# Editing an antibody Fv against ribosome-binding factor A

The target is ribosome-binding factor A from Candidatus Liptonbacteria.

Target sequence: MQFFRKERVESLIQKELGEMLRRDFNFESVLVTITSTEVNKKLDNAKVGISTIPSEKGAAVLKKLKSAEKNINWHLLRKINIKPMPHVSFFYDFGPENSSAVEKALIGK

Starting Fv, numbered sequentially along each chain: VH: EVQLVQSGAEVKKPGASVKVSCKASGYTFTDYFYYWVRQAPGQGLEWIGEISLLYDLINFNEKFKSRATLTVDTSTSTAYLELSSLRSEDTAVYYCARVRDVYYWGQGTLVTVSS VL: DIQMTQSPSSLSASVGDRVTITCKASQNIGFLLAWFQQKPGKAPKGLIRSATILESGVPSRFSGSGSGTDFTLTISSLQPEDFATYYCQQDTPDGDTFGQGTKVEIK

Computed backbone of the complex, before any changes:
């Protein structure tokens, strides 16, 4: 059994999720971005932040990802093949939206 | 080169047991799920079950759960399917496969159950 | 149990034809569907994984589409070596199931 550090596990998860979201999901004309992949110290949980363009589609995309979490985690478990395999959960990252809003306010002057 | 070599054909009587072997080479044996499928003559593929050493995981098709046993021997890099209480409808070619996201298949083992 | 239903059960086609095989899952399986090709006396061969991803070495005339419950395998221009039986397969945490198969025969 291979020992993996937190950062290596985060990189593996982010890589596989990025490929999966690009190839296996249809978000139509919505751009979906993984903004963070954070694995806890025990390596049993991974929190994955996403953002969308346009931002108003964020709730719908998040709902779609959450409804598929069981299947996504099964795929990752089999594909990454490490122990422990962190359980992935998704959240919406308002960071890009907040940065953009601040930028627009400054420029508008 | 990845290879999965299965044991030879077997002829069994109803009520007996059979143990099919699947010897792996060309890769790290413990890094994969080992998958078992069978195919009766002229019929489709039927999943029996899977085993992962890494995850301490064994899943069965419910149809086989009471009669099937999946094991591995890491010292010989060999996966095993044992099927007990054989019936004539268990006559089939039995396949093993190694899987992670890509399947590599053994050549198949014909098991014939006849009185 | 998740049931996988293929259509048609068999078809006859000529070299060069576009062939379409469908697979329907009894419940939502997301993208966790694979397609296999099998020739008589041989082990199955993987064609497509995750509904749409072409396996290495598989000709580009093969393609997969669909998600959720409805999936399609397409052969854009049938070749002599493509006469075989094709199976869809789901692989979810709930277990594994194959479709009943679709035999593609020469017309």
């Amino acid at each position: 059994m291979q020992f993996f550090r937190k950062e290596r596990v985060e990189s593996l998860i982010q890589k596989e999720l990025g490929e999966m979201l690009r190839r296996d999901f249809n978000f139509e004309s919505v751009l979906v971005t993984i903004t963070s992949t954070e694995v806890n110290k025990k390596l049993d949980n991974a929190k994955v932040g996403i953002s969308t363009i346009p931002s108003e589609k964020g709730a719908a995309v998040l709902k779609k990802l959450k409804s598929a979490e069981k299947n996504i985690n099964w795929h990752l478990l089999r594909k990454i093949n490490i122990k422990p395999m962190p359980h992935v959960s998704f959240f919406y990252d308002f960071g890009p939206e907040n940065s953009s809003a601040v930028e627009k306010a400054l420029i508008g002057k | 080169e990845v290879q999965l070599v299965q044991s030879g054909a077997e002829v069994k009587k109803p009520g007996a047991s059979v143990k099919v072997s699947c010897k792996a080479s060309g890769y790290t044996f413990t890094d994969y799920f080992y998958y078992w499928v069978r195919q009766a003559p002229g019929q489709g593929l039927e999943w029996i079950g899977e085993i992962s050493l890494l995850y301490d995981l064994i899943n069965f098709n419910e149809k086989f759960k009471s009669r099937a046993t999946l094991t591995v021997d890491t010292s010989t890099s060999t996966a095993y399917l044992e099927l007990s209480s054989l019936r004539s409808e268990d006559t089939a070619v039995y396949y093993c496969a190694r899987v992670r996201d890509v399947y590599y298949w053994g050549q198949g083992t014909l098991v014939t159950v006849s009185s | 149990d998740i049931q996988m239903t293929q259509s048609p059960s068999s078809l006859s086609a000529s070299v060069g034809d576009r062939v379409t095989i469908t697979c329907k899952a009894s419940q939502n399986i997301g993208f966790l569907l694979a397609w296999f090709q099998q020739k008589p006396g041989k082990a199955p061969k993987g064609l497509i994984r995750s509904a749409t991803i072409l396996e290495s070495g598989v000709p580009s005339r093969f393609s997969g589409s669909g998600s959720g419950t409805d999936f399609t395998l397409t052969i854009s221009s049938l070749q002599p070596e493509d006469f075989a039986t094709y199976y869809c397969q789901q692989d979810t945490p709930d277990g594994d199931t194959f479709g009943q198969g679709t035999k593609v025969e020469i017309k």

All structures here are computed models, and the binding outcomes drawn from them are predictions, not measurements.

## Design 1: heavy F33->W / heavy L54->G

Heavy F33 rests against target L77 and R78, while heavy L54 lies along target N81, I82 and K83. Against the target, this pair of edits is a predicted regression, so the starting design remains the parent.

The tryptophan extends to target W74, but the glycine only grazes target K83, and heavy Y55 loses its packing against target N81. Lost contact along this target loop may outweigh anything the larger ring adds.

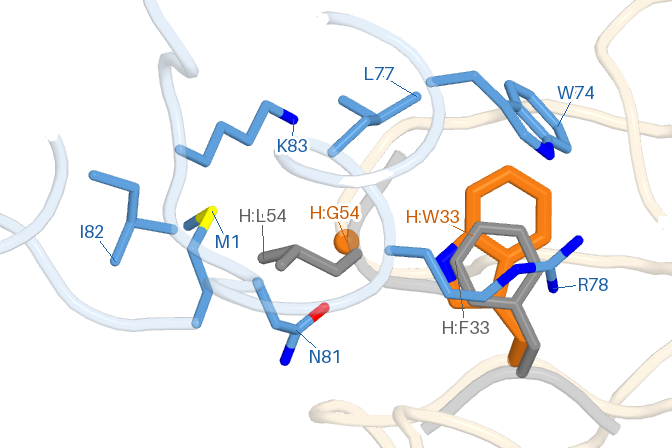
Heavy F33->W / heavy L54->G near target W74, L77, R78 and K83, with old side chains gray, new ones orange and target residues blue. In every panel, a dashed line is a polar contact in that particular model; only those that persist from model to model count as bonds in the text.

## Design 2: light G30->D / light A51->N

Light G30 in CDR-L1 just brushes target N71, and light A51 in CDR-L2 has no lasting target contact. The variant shows greatly improved predicted binding and becomes the parent.

The aspartate sits against target A68 and N71 and hydrogen bonds to the latter. The asparagine makes no steady contact, though neighboring light T52 gains a hydrogen bond to target D24. A polar side chain reaching the target helix plausibly explains the gain, but the asparagine could help indirectly.

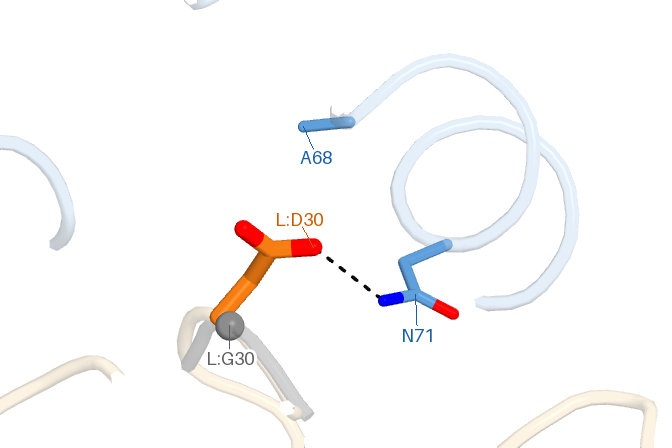
Light G30->D beside target A68 and N71.

## Design 3: heavy Y55->F / light T92->L

Heavy Y55 nestles among target L77, N81 and I82 and hydrogen bonds to the target backbone at L77 and I82. Light T92 skims target N71 and W74. Relative to the parent, these edits greatly weaken the predicted association and are dropped.

The variant has no reliably modeled binding position. Phenylalanine lacks the hydroxyl that likely anchors the tyrosine to the target backbone, though the bulkier leucine may also fit poorly.

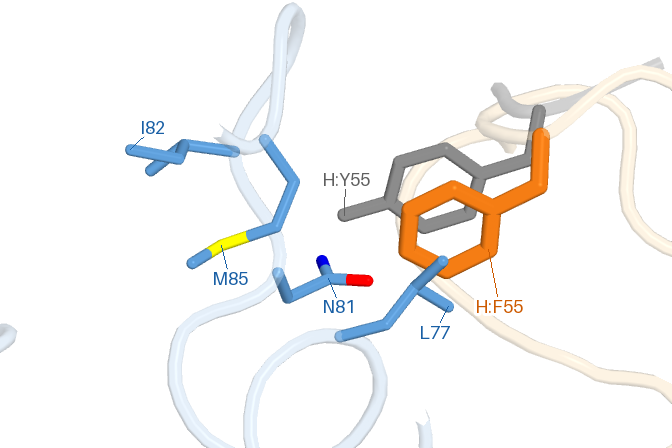
Heavy Y55->F, overlaid on the parent's pose, with target L77, N81, I82 and M85.

## Design 4: heavy L57->V / light L32->G

Heavy L57 leans on target W74, and light L32 on target N71. The prediction for this pair is a large regression, and the parent stays.

The valine makes no steady contact, and the glycine scarcely reaches target H75. Light D30 also loses its hold on target N71, although light F31 now meets that residue and heavy Y35 engages target R78. The leucines probably supply bulk that seats the binder on the helix.

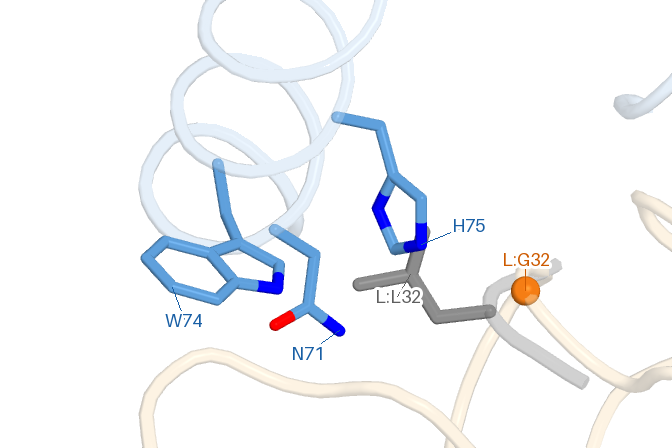
Light L32->G near target N71, W74 and H75.

## Design 5: heavy L54->F / light L32->Q

Heavy L54 contacts target N81 and K83, with a backbone hydrogen bond to the latter, and light L32 rests on target N71. The variant shows reduced predicted binding and is set aside.

The phenylalanine adds contact with target I82, and the glutamine hydrogen bonds to the backbone of target N71. Elsewhere, heavy L57 leaves target W74, heavy V99 leaves target R78, and light T52 loses its bond to target D24. The local gains may come at the expense of the overall fit.

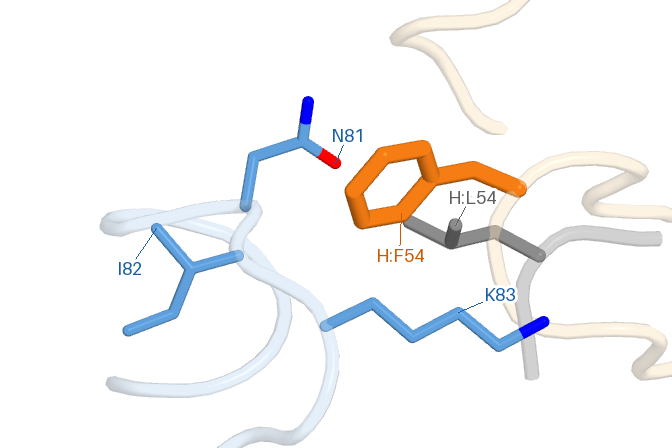
Heavy L54->F beside target N81, I82 and K83.

## Design 6: heavy L54->F / heavy D101->G

Heavy L54 again starts against target N81 and K83, while heavy D101 in CDR-H3 forms a salt bridge with target K79. These edits leave the predicted association about the same, and the parent is retained.

The phenylalanine again reaches target I82. The glycine trades the salt bridge for a hydrogen bond between its backbone and that of target R78, and some heavy-chain packing is lost elsewhere. Gains and losses may cancel. The result hints that the glutamine was the costlier edit in design 5, although neither design isolates it.

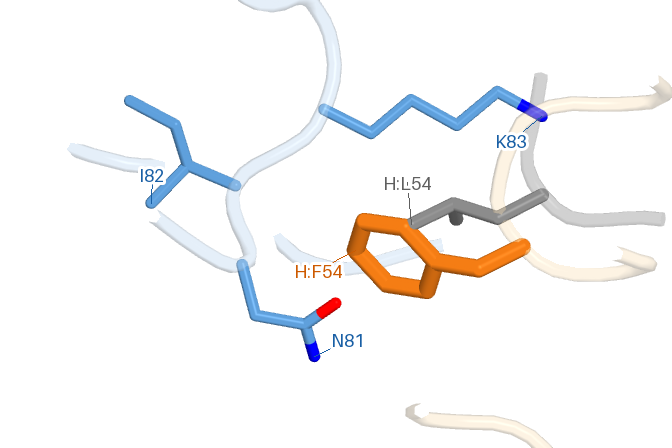
Heavy L54->F with target N81, I82 and K83.

## Design 7: heavy S52->L / light D91->R

Heavy S52 has no persistent target contact. Light D91 in CDR-L3 hydrogen bonds to target W74 and forms a salt bridge with target R78. Against the target, the pair is a predicted improvement and becomes the parent.

The leucine only grazes target L77. The arginine lies against target R78 despite their shared positive charge, while heavy L54 gains contact with target I82 and heavy R100 bonds to the backbone of target K79. Arginines can stack their flat ends, which may offset repulsion, but the contacts do not clearly explain this gain.

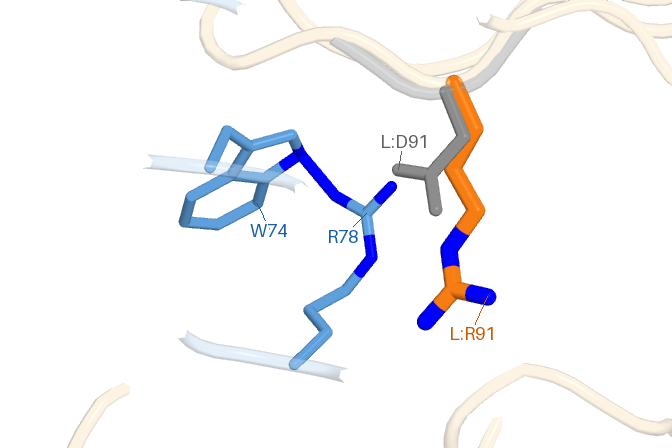
Light D91->R beside target W74 and R78.

## Design 8: heavy F33->R / light T92->D

Heavy F33 lies against target R78 and N81, and the backbone of light T92 hydrogen bonds to target W74. The variant shows sharply reduced predicted binding and is discarded.

No dependable model of the complex emerges. Replacing the ring with arginine may crowd positive charge around target R78, already close to light R91, and the aspartate could separately disturb CDR-L3.

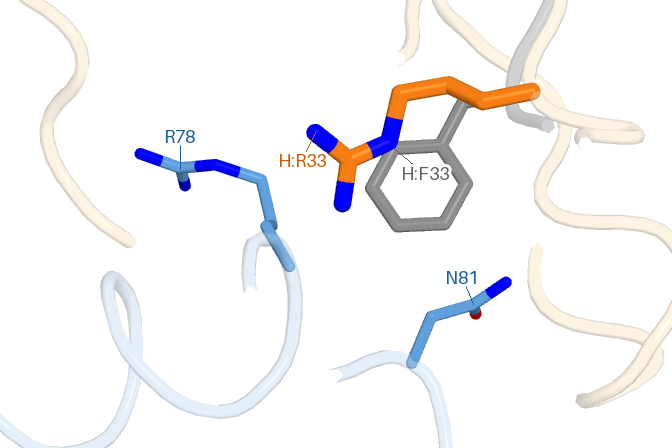
Heavy F33->R, overlaid on the parent's pose, with target R78 and N81.

## Design 9: light D30->L / light R91->D

Light D30 touches target A68 and hydrogen bonds to target N71, while light R91 lies against target R78. Relative to the parent, these edits weaken the modeled association, and neither is kept.

The leucine covers target F25, A68 and N71, but its side chain cannot hydrogen bond. The restored aspartate recovers its bonds to target W74 and R78, yet heavy D31 and heavy L54 lose their hold on target N81. Those losses may outweigh the recovered salt bridge.

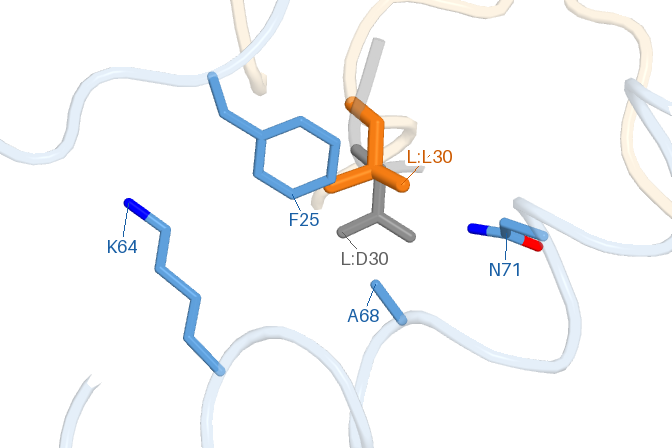
Light D30->L near target F25, K64, A68 and N71.

## Design 10: heavy D101->E / light D30->N

Heavy D101 pairs with the charge of target K79, and light D30 sits against target A68 and N71. The computed result is an improvement on the parent, and both edits carry forward.

The glutamate keeps the salt bridge, the asparagine keeps the hydrogen bond to target N71, and light L32 gains contact with target H75. The longer acid may reach the lysine more comfortably, and a neutral amide may be easier to bury than a charge. Their separate contributions are unknown.

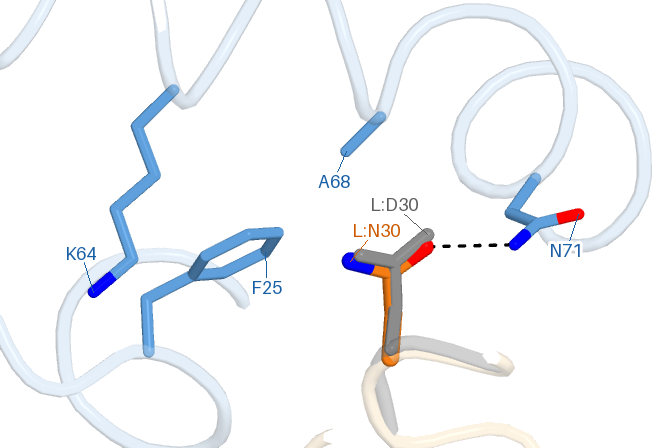
Light D30->N near target F25, K64, A68 and N71.

## Design 11: heavy F33->E / light F31->I

Heavy F33 contacts target R78 and N81, while light F31 fits among target M20, D24, F25 and H75. The variant shows much poorer predicted binding, so the parent stands.

Its placement on the target is uncertain. Glutamate could in principle pair with target R78, and isoleucine is still hydrophobic, but neither offers the broad, flat face that these sites may need.

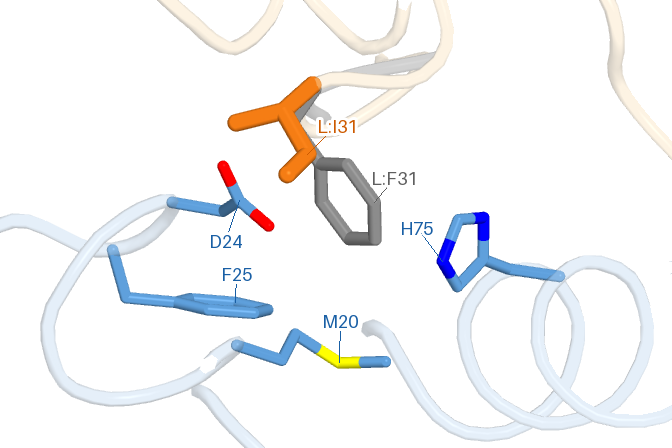
Light F31->I, overlaid on the parent's pose, with target M20, D24, F25 and H75.

## Design 12: light N30->R / light T92->Y

Light N30 touches target A68 and hydrogen bonds to target N71, and light T92 grazes target N71 and W74. These edits greatly weaken the predicted association and are not retained.

The modeling yields no trustworthy arrangement. Both edits put much larger side chains near target N71, so crowding against the helix is a plausible cause.

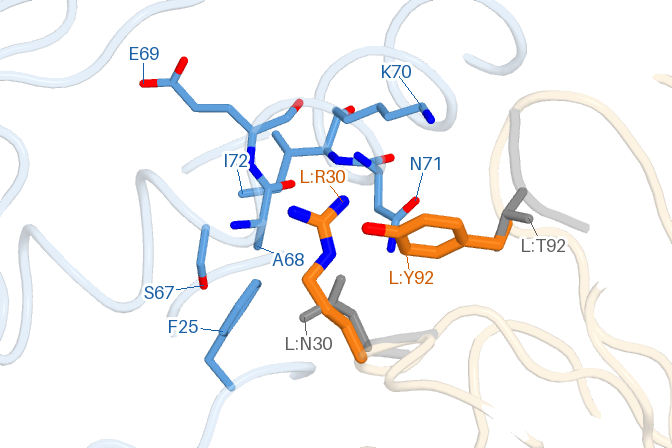
Light N30->R / light T92->Y, overlaid on the parent's pose, with target F25, A68, K70 and N71.

## Design 13: heavy L52->I / light D94->N

Heavy L52 makes glancing contact with target W74, L77 and R78, and light D94 forms a salt bridge with target K70. Against the target, this pair is a large predicted regression, and the parent is unchanged.

The complex is too uncertain to read contacts from. Both edits look conservative, but asparagine removes the charge needed for the salt bridge, and isoleucine branches nearer the backbone, which could strain CDR-H2.

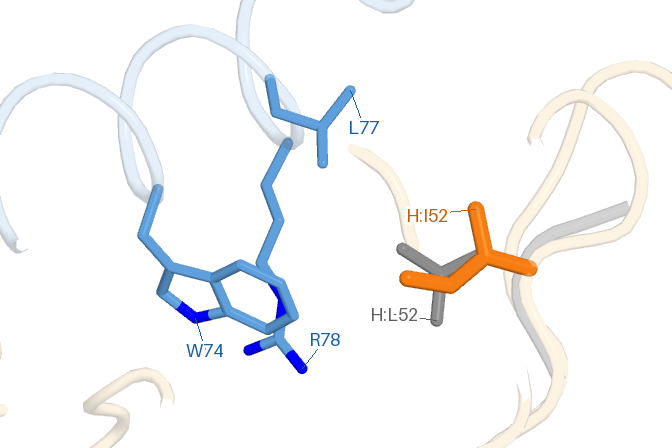
Heavy L52->I near target W74, L77 and R78.

## Design 14: light I29->F / light P93->K

Light I29 scarcely reaches target N71, while light P93 rests on target K70 and W74. The variant shows greatly reduced predicted binding and is dropped.

It settles into no clear position on the target. Lysine removes proline's rigidity and could repel target K70, while the larger phenylalanine might distort CDR-L1.

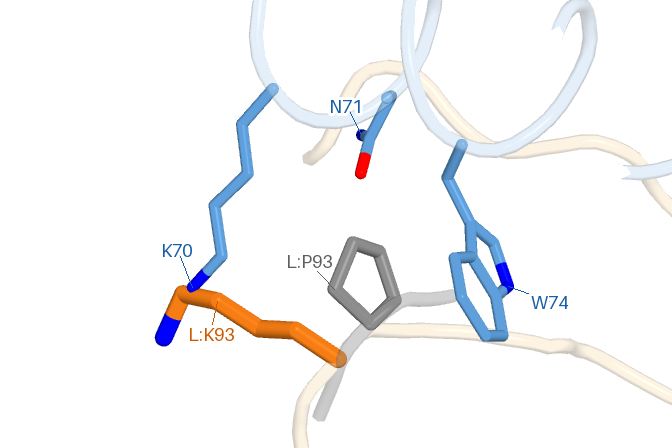
Light P93->K, overlaid on the parent's pose, with target K70, N71 and W74.

## Design 15: light R91->K / light P93->G

Light R91 lies along target R78, and light P93 against target K70 and W74. Relative to the parent, these edits sharply weaken the modeled association, so neither carries forward.

The lysine makes backbone hydrogen bonds to target W74 and R78, but it keeps the like charge without the arginine's packing. The glycine only brushes target W74. Lost packing and a more flexible CDR-L3 may both contribute.

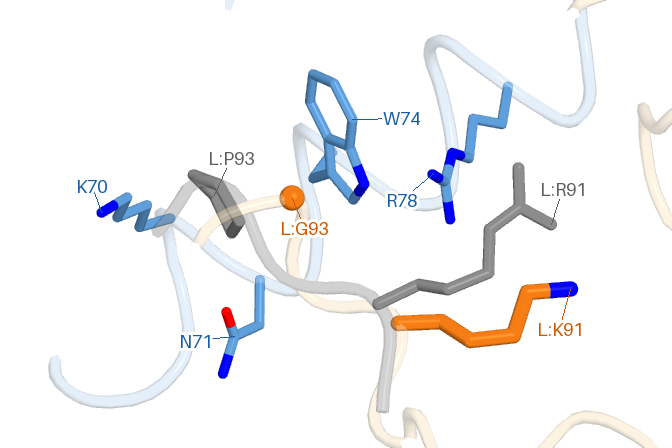
Light R91->K / light P93->G with target K70, N71, W74 and R78.

## Design 16: heavy Y55->N / light P93->G

Heavy Y55 bonds to the target backbone while lying among target L77, N81 and I82, and light P93 contacts target K70 and W74. The prediction is a regression, and the parent stays.

The asparagine keeps a hydrogen bond to the backbone of target I82 but loses the ring's packing, and the glycine again hardly meets target W74. New contacts, including a salt bridge from light D96 to target R78, apparently do not compensate.

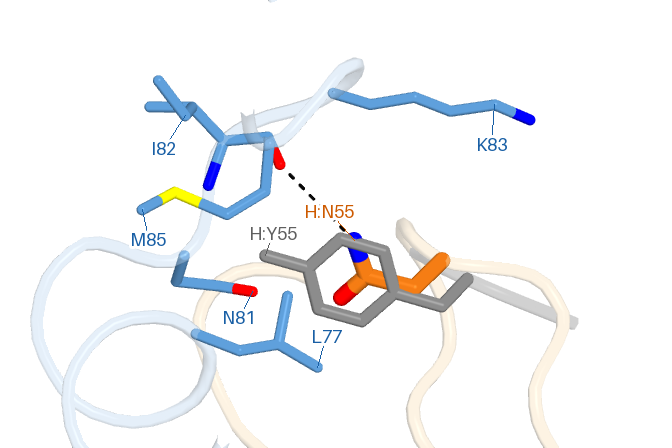
Heavy Y55->N near target L77, N81, I82, K83 and M85.

## The resulting design

Design 10 is the best overall, with far better predicted binding than the start and a confidently modeled interface. It carries heavy S52->L / heavy D101->E / light G30->N / light A51->N / light D91->R.

Final sequence: VH: EVQLVQSGAEVKKPGASVKVSCKASGYTFTDYFYYWVRQAPGQGLEWIGEILLLYDLINFNEKFKSRATLTVDTSTSTAYLELSSLRSEDTAVYYCARVREVYYWGQGTLVTVSS VL: DIQMTQSPSSLSASVGDRVTITCKASQNINFLLAWFQQKPGKAPKGLIRSNTILESGVPSRFSGSGSGTDFTLTISSLQPEDFATYYCQQRTPDGDTFGQGTKVEIK

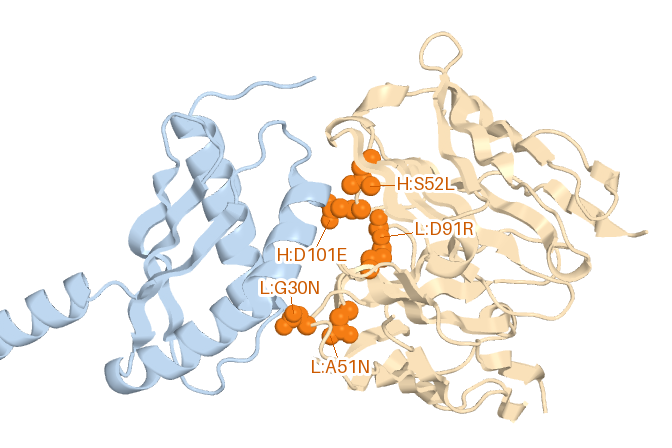
The whole final complex, with the target pale blue, the binder pale orange and side chains that differ from the start as orange spheres.

## What this target wants from a binder

The predictions favor aromatic packing at heavy F33 against target R78 and N81, and at light F31 among target M20, D24, F25 and H75. At heavy Y55, they favor a ring that can also hydrogen bond to the target backbone. Heavy L54 covers the target loop from N81 to K83, while heavy L57, light L32 and light P93 provide nonpolar contact along the neighboring helix.

They also favor a compact polar side chain at light position 30 for target N71, an acid at light position 94 for target K70, and glutamate at heavy position 101 for target K79, though that last salt bridge appears replaceable. Arginine at light position 91, introduced with heavy L52, is accommodated beside target R78 despite the like charge.

The predictions argue against removing those aromatic rings, replacing light T92 or light P93, or cutting packing residues down to glycine. Because every edit comes with a partner, each single-position preference remains an inference.